Target, bacterial 4-alpha-glucanotransferase (possibly one domain of it): MDEFKDLPIIAEDLGEITPDVIDMRDSFDFPGMKIFQFAFSATPADPFLPHNYTQNCVAYTGTPDNDTVIGWYRSAPENEKDFCRRYMARSGDDVAWDMIRAVWGSVAMFSICPTQDLLNLDTEARMNYPGRPAGNWSWRVLPEQLQPWVADRLKELNHLYSRD
Starting binder, an 88-residue minibinder: GLSEEEAARLLARIARRLFSDDDDQESEASAPLVASARRSDGVFMFVAVPRYDDDGESRRSIIVDVYDKDGKLKKRYTFDDEDLSSSQ

Predicted complex (target, then binder):
Amino acid sequence: MDEFKDLPIIAEDLGEITPDVIDMRDSFDFPGMKIFQFAFSATPADPFLPHNYTQNCVAYTGTPDNDTVIGWYRSAPENEKDFCRRYMARSGDDVAWDMIRAVWGSVAMFSICPTQDLLNLDTEARMNYPGRPAGNWSWRVLPEQLQPWVADRLKELNHLYSRD
Amino acid sequence: GLSEEEAARLLARIARRLFSDDDDQESEASAPLVASARRSDGVFMFVAVPRYDDDGESRRSIIVDVYDKDGKLKKRYTFDDEDLSSSQ
Repeated sequence: MDEFKDLPIIAEDLGEITPDVIDMRDSFDFPGMKIFQFAFSATPADPFLPHNYTQNCVAYTGTPDNDTVIGWYRSAPENEKDFCRRYMARSGDDVAWDMIRAVWGSVAMFSICPTQDLLNLDTEARMNYPGRPAGNWSWRVLPEQLQPWVADRLKELNHLYSRD
Repeated sequence: GLSEEEAARLLARIARRLFSDDDDQESEASAPLVASARRSDGVFMFVAVPRYDDDGESRRSIIVDVYDKDGKLKKRYTFDDEDLSSSQ
């Protein structure tokens, strides 16, 4: 699967984000997608690890084609889980928010997470299974699920990491 | 850095590309992605809203809601397929 999954028209593919970057990007495939949940299957040099990011990228905990972070963590081989815990210096008990924090704290110009990861949901809330013929694209968030504590945690992360 | 509207449009373009399925017919219940731009004053959320005109032709719009630091809705952007056309 290609990096950044068929999205060659994303405006930041030319390096730096400026008011006119959107108009300049249409000549290149965009290689700037960084998917954190893919980062633990290799070495600390892996380009999906936040310490290896550049500013000119879009960083994700995962995409709709991926499992939720919790789903990934529960099914991952132990060596990947161990790397994940050591990398973040966390127990893994709150792994989705630990990964959200790492992505939000990175140098990436734009940070994204699926709503499922904000809600600590497991594989039952996965949006898409590439190659599966049915049952995809069906998960929906209900307004009552977006509780104030979710907003409060995001506010704190934005405060801690966006004031530079 | 990006202005608020530029960041919202970027999220909408990303979301359109990431969500290739057109069965999102429940407009107000879907907010599948949350984003923040560095130096942003807010959190960006997106809602895919399928729409149909009188001819039965499907038009999908993407709504990006921006919430301020107090968690209050600050601005709602709506982007139609024309606004985000990849054929451009």

The target belongs to a family of enzymes that move stretches of glucan from one chain to another. The site centers on a greasy strand, F110 to P114, with V58 and Y60 beside it and F4, L7 and F30 close by. At one end, loops supply P64, M127, W137, W139 and R140. Past T115 lie the helix residues L118, L154 and N158, and near them the charged pair R163 and D164.

The starting binder meets this site with two elements. Its first helix lays A7, L10, L11 and I14 against the target's F110, while L18 and F19 reach P64. Its first strand, P32 to A37, pairs with the target's strand through backbone hydrogen bonds to S111, C113 and T115. Just after it, R38 sits by the target's S106 to M109.

Structures and effects alike are computed, not measured: each effect reflects how favorably a structure prediction model rates the interface. The starting binder is the first baseline, and a step's mutations are kept only if they improve on the baseline of the moment.

## Step 1: L10R and P32Q

Together, L10R and P32Q leave the binder about as likely to bind as the baseline, by the model, so neither is kept. L10 is a helix residue resting on the target's F110, and R10 still lies against that ring. P32 opens the binder's strand with a backbone pairing to T115. Q32 keeps that pairing, adds a second backbone hydrogen bond to T115 and touches V141. The long, partly greasy stem of arginine may be what lets it stand in for leucine here.

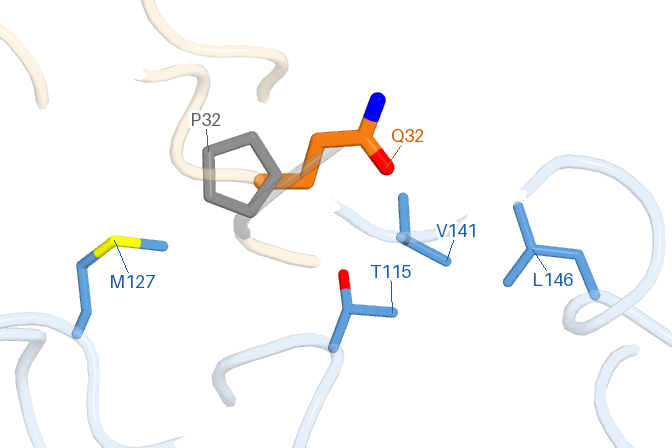
P32Q in close-up, with the old side chain in gray, the new one in orange and the target's T115, M127, V141 and L146 in blue. The close-ups each come from a single predicted structure, whose polar contacts are dashed; the description keeps to bonds found in a majority of the models.

## Step 2: R13K and R17N

R13K and R17N, both on the first helix, make no real difference to the predicted binding, and the baseline stands. Neither arginine has a steady target contact to lose. K13 only grazes the target's L14, and N17 comes loosely near M24 and R25. The binder's pose shifts somewhat. These positions probably sit at the rim, where a change of polar side chain costs little.

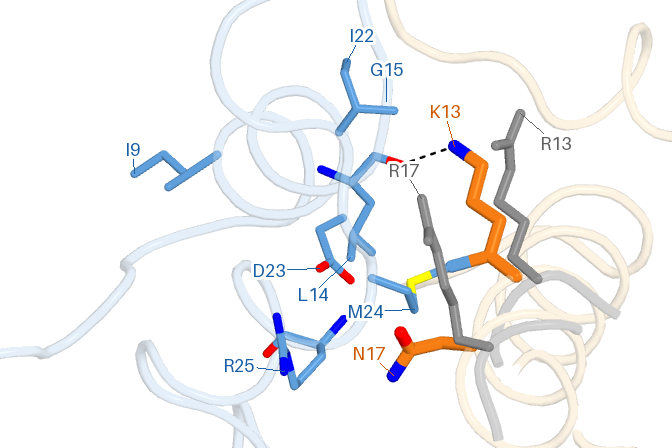
R13K and R17N, with the nearby target residues I9, L14, G15, I22, D23, M24 and R25.

## Step 3: L11K and F19L

With L11K and F19L in place, the binder is far less likely to bind, by the model; both are dropped. In the baseline, L11 covers the target's F110 and F19 sits against P64 and W137. The model no longer settles on a trustworthy arrangement, so the new contacts can't be read. A plausible reason is that lysine brings a charge to a greasy patch while leucine gives up an aromatic ring beside W137, but the pair can't be split.

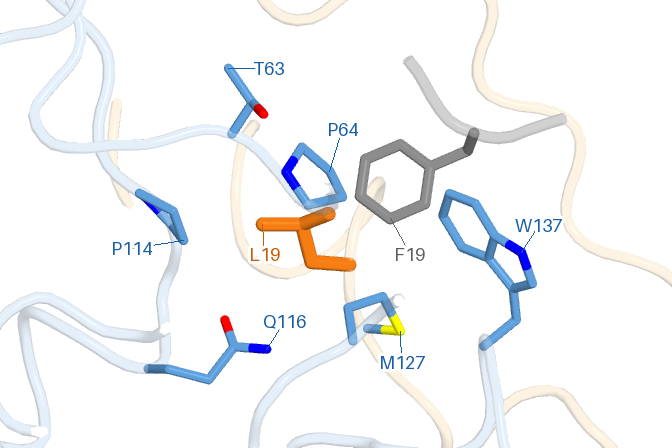
F19L laid onto the earlier design's pose, with the target's T63, P64, P114, Q116, M127 and W137.

## Step 4: R13Y and V34T

R13Y and V34T make the binder less likely to bind, by the model, and the baseline is unchanged. Y13, like R13, finds no steady partner. V34 lies mid-strand, paired through its backbone with the target's C113 and resting on L118, and T34 keeps both contacts. The listed contacts therefore don't explain the loss. One possibility is that threonine's hydroxyl is a poorer neighbor for L118 than valine's purely greasy side chain.

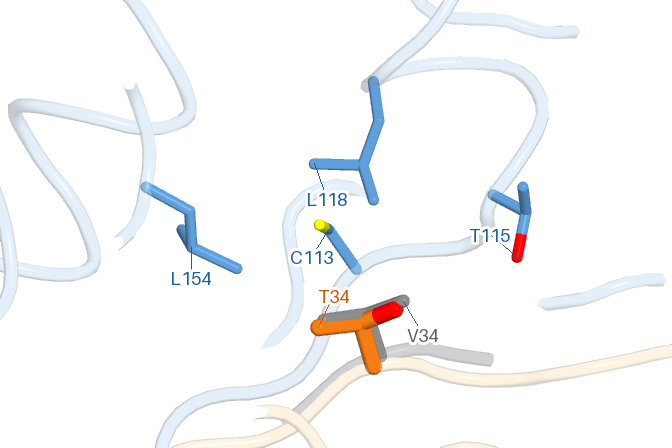
V34T, with the target's C113, T115, L118 and L154.

## Step 5: V34K and R38K

V34K and R38K bring a large drop: the mutant is far less likely to bind, by the model, and neither mutation is kept. V34 sits against L118. R38 hydrogen-bonds through its side chain to the backbone of the target's S106 and Y161, lies along V107, A108 and M109, and pairs its backbone with M109. No reliable pose remains to show what replaces these contacts. Lysine at 34 would put a charge next to a greasy residue, a likely problem, though R38K may share the blame.

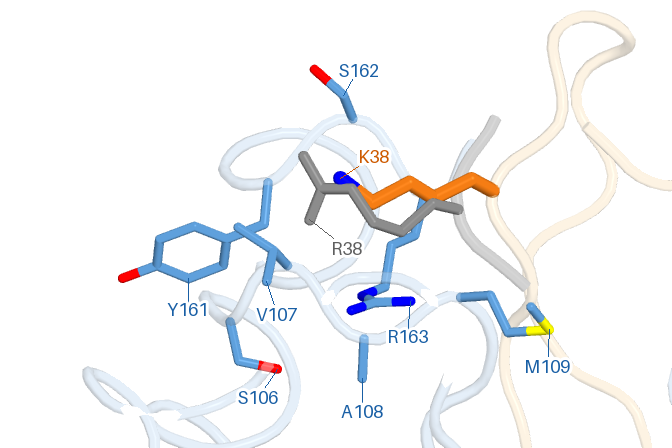
R38K, with the target's S106, V107, A108, M109, Y161, S162 and R163.

## Step 6: D22A and D41G

D22A and D41G together make the binder more likely to bind, by the model. Both are carried forward in a new baseline. D22, in the loop after the helix, has no steady target contact, whereas A22 rests on W137. D41, in another loop, also lacks a steady contact, and G41 just brushes D164. L11 and A35 lose their contact with F110, so the gain isn't simply more contact. Swapping a charged side chain for a small nonpolar one probably suits the ring of W137, but D41G can't be ruled out as the source.

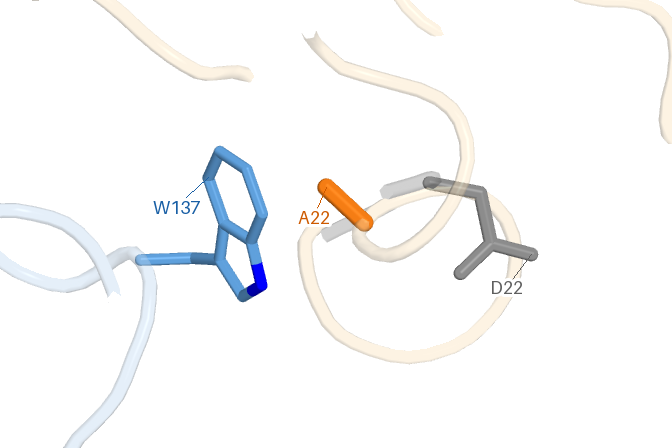
D22A, with the old binder laid onto the new pose and the target's W137.

## Step 7: A22Y and S40A

A22Y and S40A come out level with the baseline, which stays. A22 touches only W137. Y22 reaches M127, W137 and R140 and adds a hydrogen bond to R140. L11 regains F110, and F19 reaches M127. Against that, S30 and E28 lose their hydrogen bonds to R140, and L18 leaves T63. Position 40 has no steady contact either way. The larger ring seems to gain about as much as it displaces.

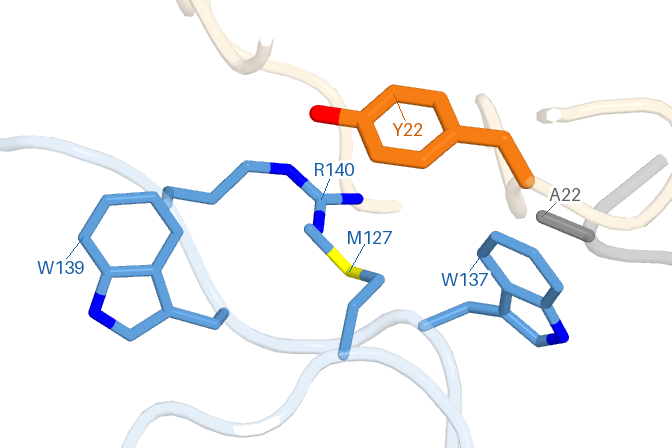
A22Y, with the target's M127, W137, W139 and R140.

## Step 8: R13E and A31I

By the model, R13E and A31I leave the binder as likely to bind as before, and neither is adopted. R13 touches the target's L14, a contact E13 lacks. A31, just before the strand, sits against W139; I31 leaves it but forms a backbone hydrogen bond to T115. Nearby, P32 gives up one of its backbone bonds to T115 and its contact with V141, S30 loses its hydrogen bond to R140, and L11 regains F110. The gains and losses look roughly balanced.

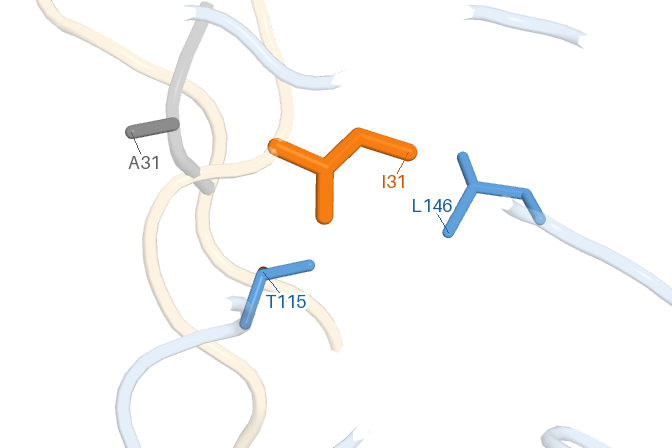
A31I, with the old binder laid onto the new pose and the target's T115 and L146.

## Step 9: P32Q and V43G

P32Q returns here, now with V43G, and the pair is more likely to bind than the baseline, by the model. Both join the new baseline. Q32 keeps both backbone hydrogen bonds to T115, and its side chain gains one to the backbone of W139, in exchange for P32's packing on T115 and V141. V43, in the binder's second strand, only grazes R163 and D164, while G43 makes a backbone hydrogen bond to N158. Around them, S30 trades its bond with R140 for one to the backbone of V141, L11 reaches I112, F19 reaches M127, and A31 leaves W139. Glutamine's polar end can hydrogen-bond where proline's ring can't, which may help. Yet P32Q brought no gain alongside L10R, so the credit stays shared.

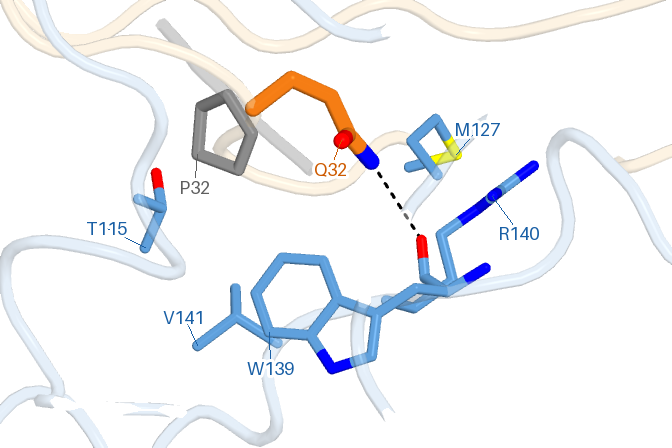
P32Q, with the target's T115, M127, W139, R140 and V141.

## Step 10: S30V and L33V

S30V and L33V leave the binder far less likely to bind, by the model, so the baseline holds. V30 still rests on R140 but loses the side-chain hydrogen bond that S30 makes to the backbone of V141. L33, on the strand, covers I112 and P114; V33 keeps only I112. The pose shifts, L11 drops I112 and F19 drops M127, while L18 picks up Y60. Valine is shorter than leucine and, unlike serine, has no hydroxyl, so both changes plausibly hurt.

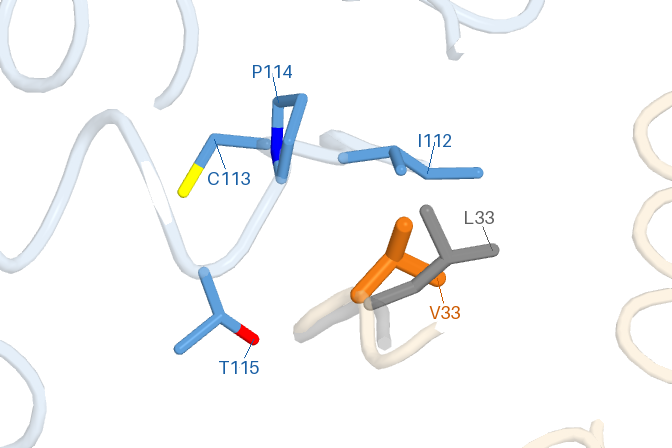
L33V, with the target's I112, C113, P114 and T115.

## Step 11: I14W and R39S

I14W and R39S cost a great deal: the mutant is far less likely to bind, by the model, and is set aside. I14 nestles among F30, V58, Y60, F110 and I112. W14 holds only V58 and F110. R39 merely brushes S162 and R163, and S39 has no steady contact. Elsewhere, F19 loses M127, A31 its backbone bond to T115, and R38 its contact with A108. Tryptophan is probably too bulky for the space isoleucine fills, although R39S was changed at the same time.

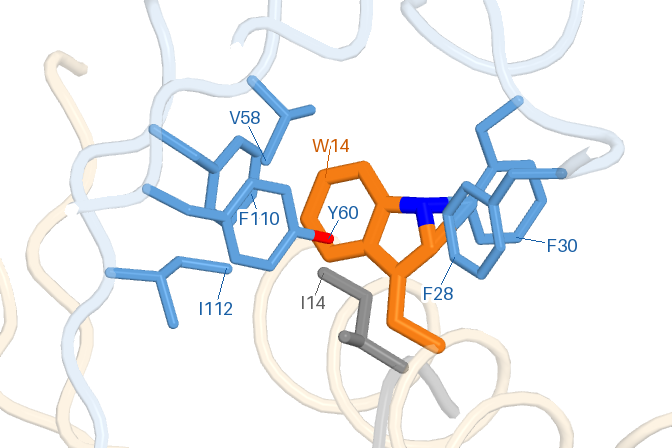
I14W, with the target's F28, F30, V58, Y60, F110 and I112.

## Step 12: F19I and A22G

F19I and A22G also make the binder far less likely to bind, by the model, and neither is kept. F19 touches P64, M127 and W137, while I19 keeps only W137. A22's contact with W137 disappears in G22. A29 moves onto W137 and Q32 onto V141, but L18 leaves P64, S30 loses its bond to the backbone of V141, and A31 loses its own to T115. The likely reason is that both new side chains are smaller and cover less of this aromatic corner.

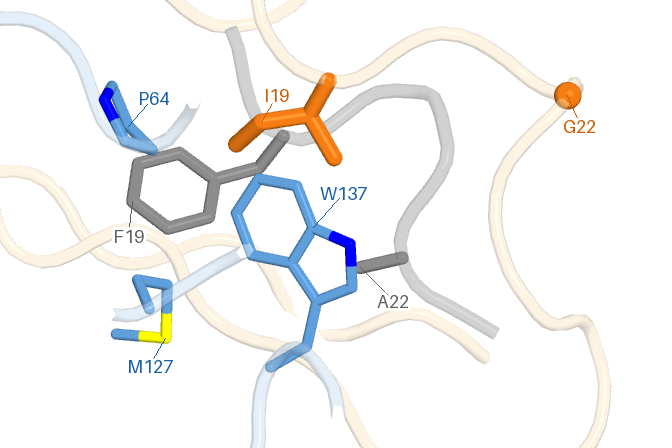
F19I and A22G, with the target's P64, M127 and W137.

## Step 13: E26D and D70E

E26D and D70E change nothing of note in the predicted binding, and the baseline remains. E26 lies loosely by R140; D26 forms a salt bridge with it. Residue 70 hovers near K155 as either acid. Both mutations preserve the negative charge, which may be why the effect is so small, even with the new salt bridge.

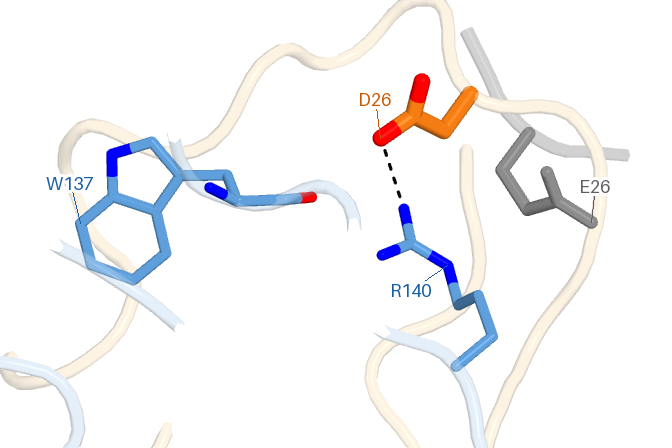
E26D, with the target's W137 and R140.

## Step 14: R38I and F46Y

With R38I and F46Y, the binder is less likely to bind, by the model, and the baseline is retained. R38 has its hydrogen bonds to the backbone of S106 and Y161, its backbone pairing with M109, and its packing along V107 to M109, though it also sits near the like-charged R163. I38 loses all of these and only skims R163 and D164. F46, on the second strand, grazes L118 and L154; Y46 grazes T115, V141 and L146 instead. F19, A31 and L33 each lose a contact too. Isoleucine's side chain can't hydrogen-bond, a likely part of the cost.

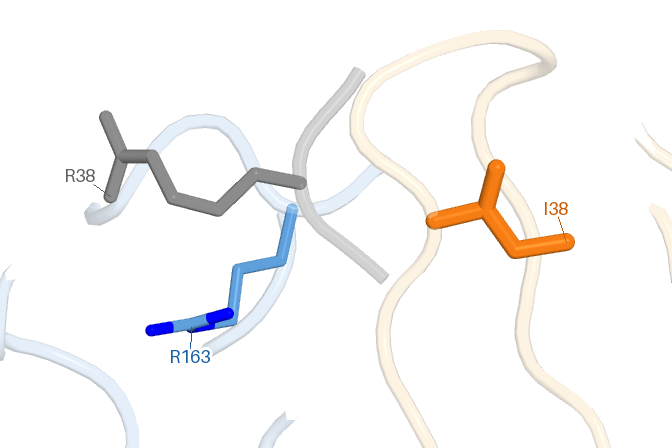
R38I, with the old binder laid onto the new pose and the target's R163.

## Step 15: L2Y and R51A

L2Y and R51A are a draw with the baseline, by the model, and go no further. L2, near the start of the chain, only grazes F110, while Y2 settles on M109. Position 51 has no steady target contact before or after. L11 loses I112, which may offset what the tyrosine gains.

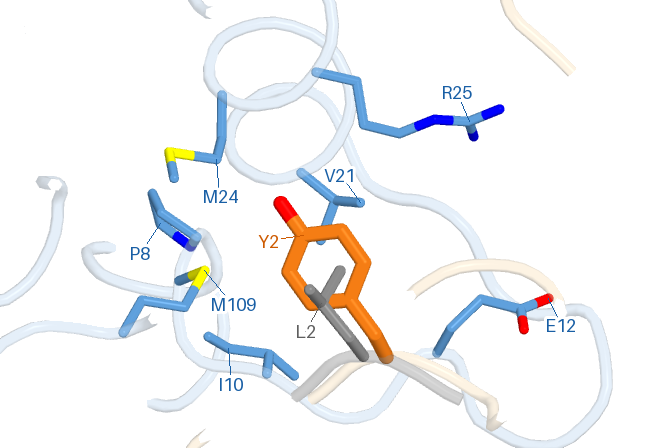
L2Y, with the old binder laid onto the new pose and the target's P8, I10, E12, V21, M24, R25 and M109.

## Step 16: L2F and F44Y

L2F and F44Y likewise leave the binder about as likely to bind, by the model, and the baseline stays. F2 packs against both M109 and F110, more than L2 manages. On the second strand, F44 leans on L154; Y44 turns to N158 and D164 and makes a backbone hydrogen bond to N158. Tyrosine's hydroxyl may favor these polar neighbors over the leucine, with little net effect.

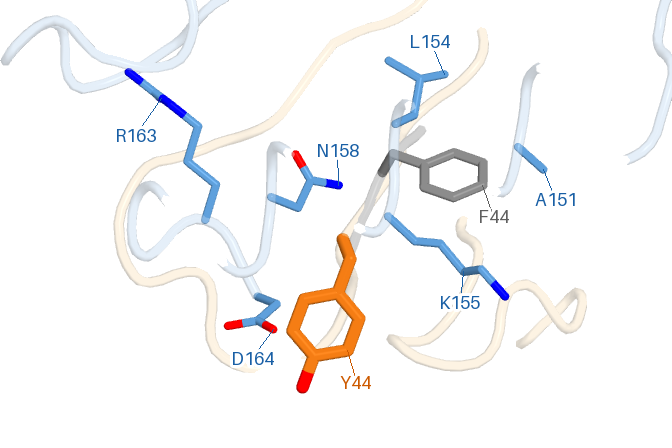
F44Y, with the target's A151, L154, K155, N158, R163 and D164.

## Step 17: R13L and A29P

R13L and A29P make the binder more likely to bind, by the model, and both are carried forward. Neither position has a steady target contact before or after. Nearby, L2 settles on F110, L11 leaves I112, and R38 is no longer crowded by the like-charged R163. These small shifts don't clearly explain the gain, and nothing here separates the two mutations.

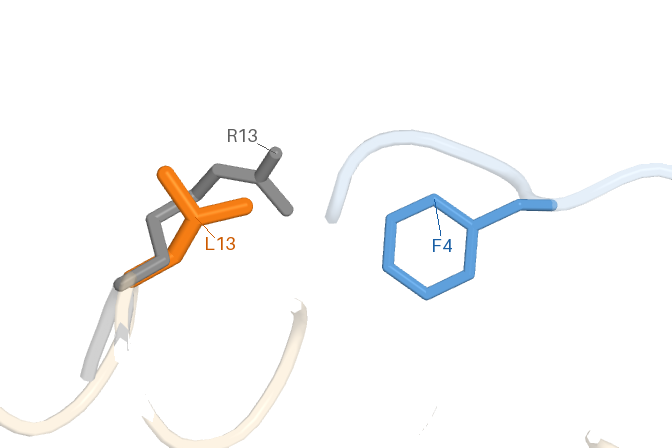
R13L, with the target's F4.

## The final design

The last baseline is the best design overall, carrying D22A, D41G, P32Q, V43G, R13L and A29P. It is far more likely to bind than the starting binder, by the model, and its predicted interface is confident.

Final binder: GLSEEEAARLLALIARRLFSDADDQESEPSAQLVASARRSGGGFMFVAVPRYDDDGESRRSIIVDVYDKDGKLKKRYTFDDEDLSSSQ

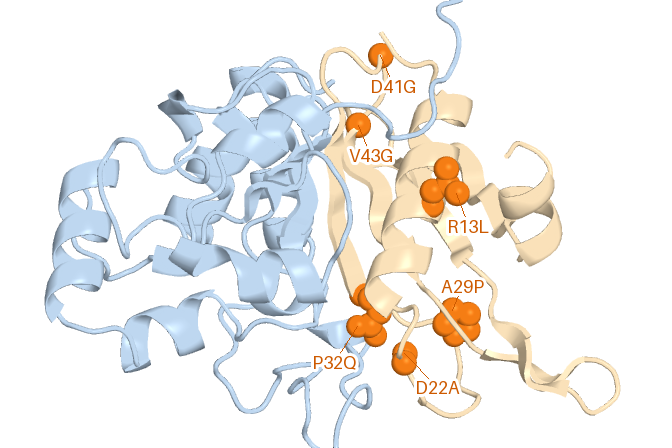
The whole final complex, with the target in pale blue, the binder in pale orange and the side chains that differ from the start as orange spheres.

## What this target wants from a binder

The predictions favor a greasy helix face over F110 and its neighbors. In the final model, L10, L11 and I14 cover F4, L7, F30, V58, Y60, F110 and I112. Position 14 appears to want a mid-sized aliphatic side chain, since tryptophan came with a large loss. Lysine at 11 did too, though each had a partner mutation. Position 10 is more forgiving, as arginine there was neutral in its pair.

At the aromatic corner of P64, M127 and W137, phenylalanine at 19 looks worth keeping: leucine and isoleucine both appeared in pairs that fell sharply. Beside it, position 22 favors alanine. Tyrosine does about as well, aspartate was there before a gain, and glycine appeared in a poor pair.

The strand should keep its backbone pairing with S111, C113 and T115. Its side chains at 33 and 34 are best left as leucine and valine, facing I112, P114 and L118. Threonine at 34 came with a loss and lysine with a larger one. Glutamine at 32 fits well by T115 and W139, though its benefit was never isolated. Serine at 30 offers a useful hydrogen bond to the backbone of V141, and arginine at 38 suits the S106 to M109 stretch better than lysine or isoleucine, as far as paired mutations can show.

Positions 2, 26, 31, 44 and 70 tolerated the changes tried. Position 13 has no steady contact in the final design, and its leucine arrived with A29P, so that gain remains unexplained. What to avoid is charge against the greasy center, bulk at position 14, and shortened side chains at 19 and 33.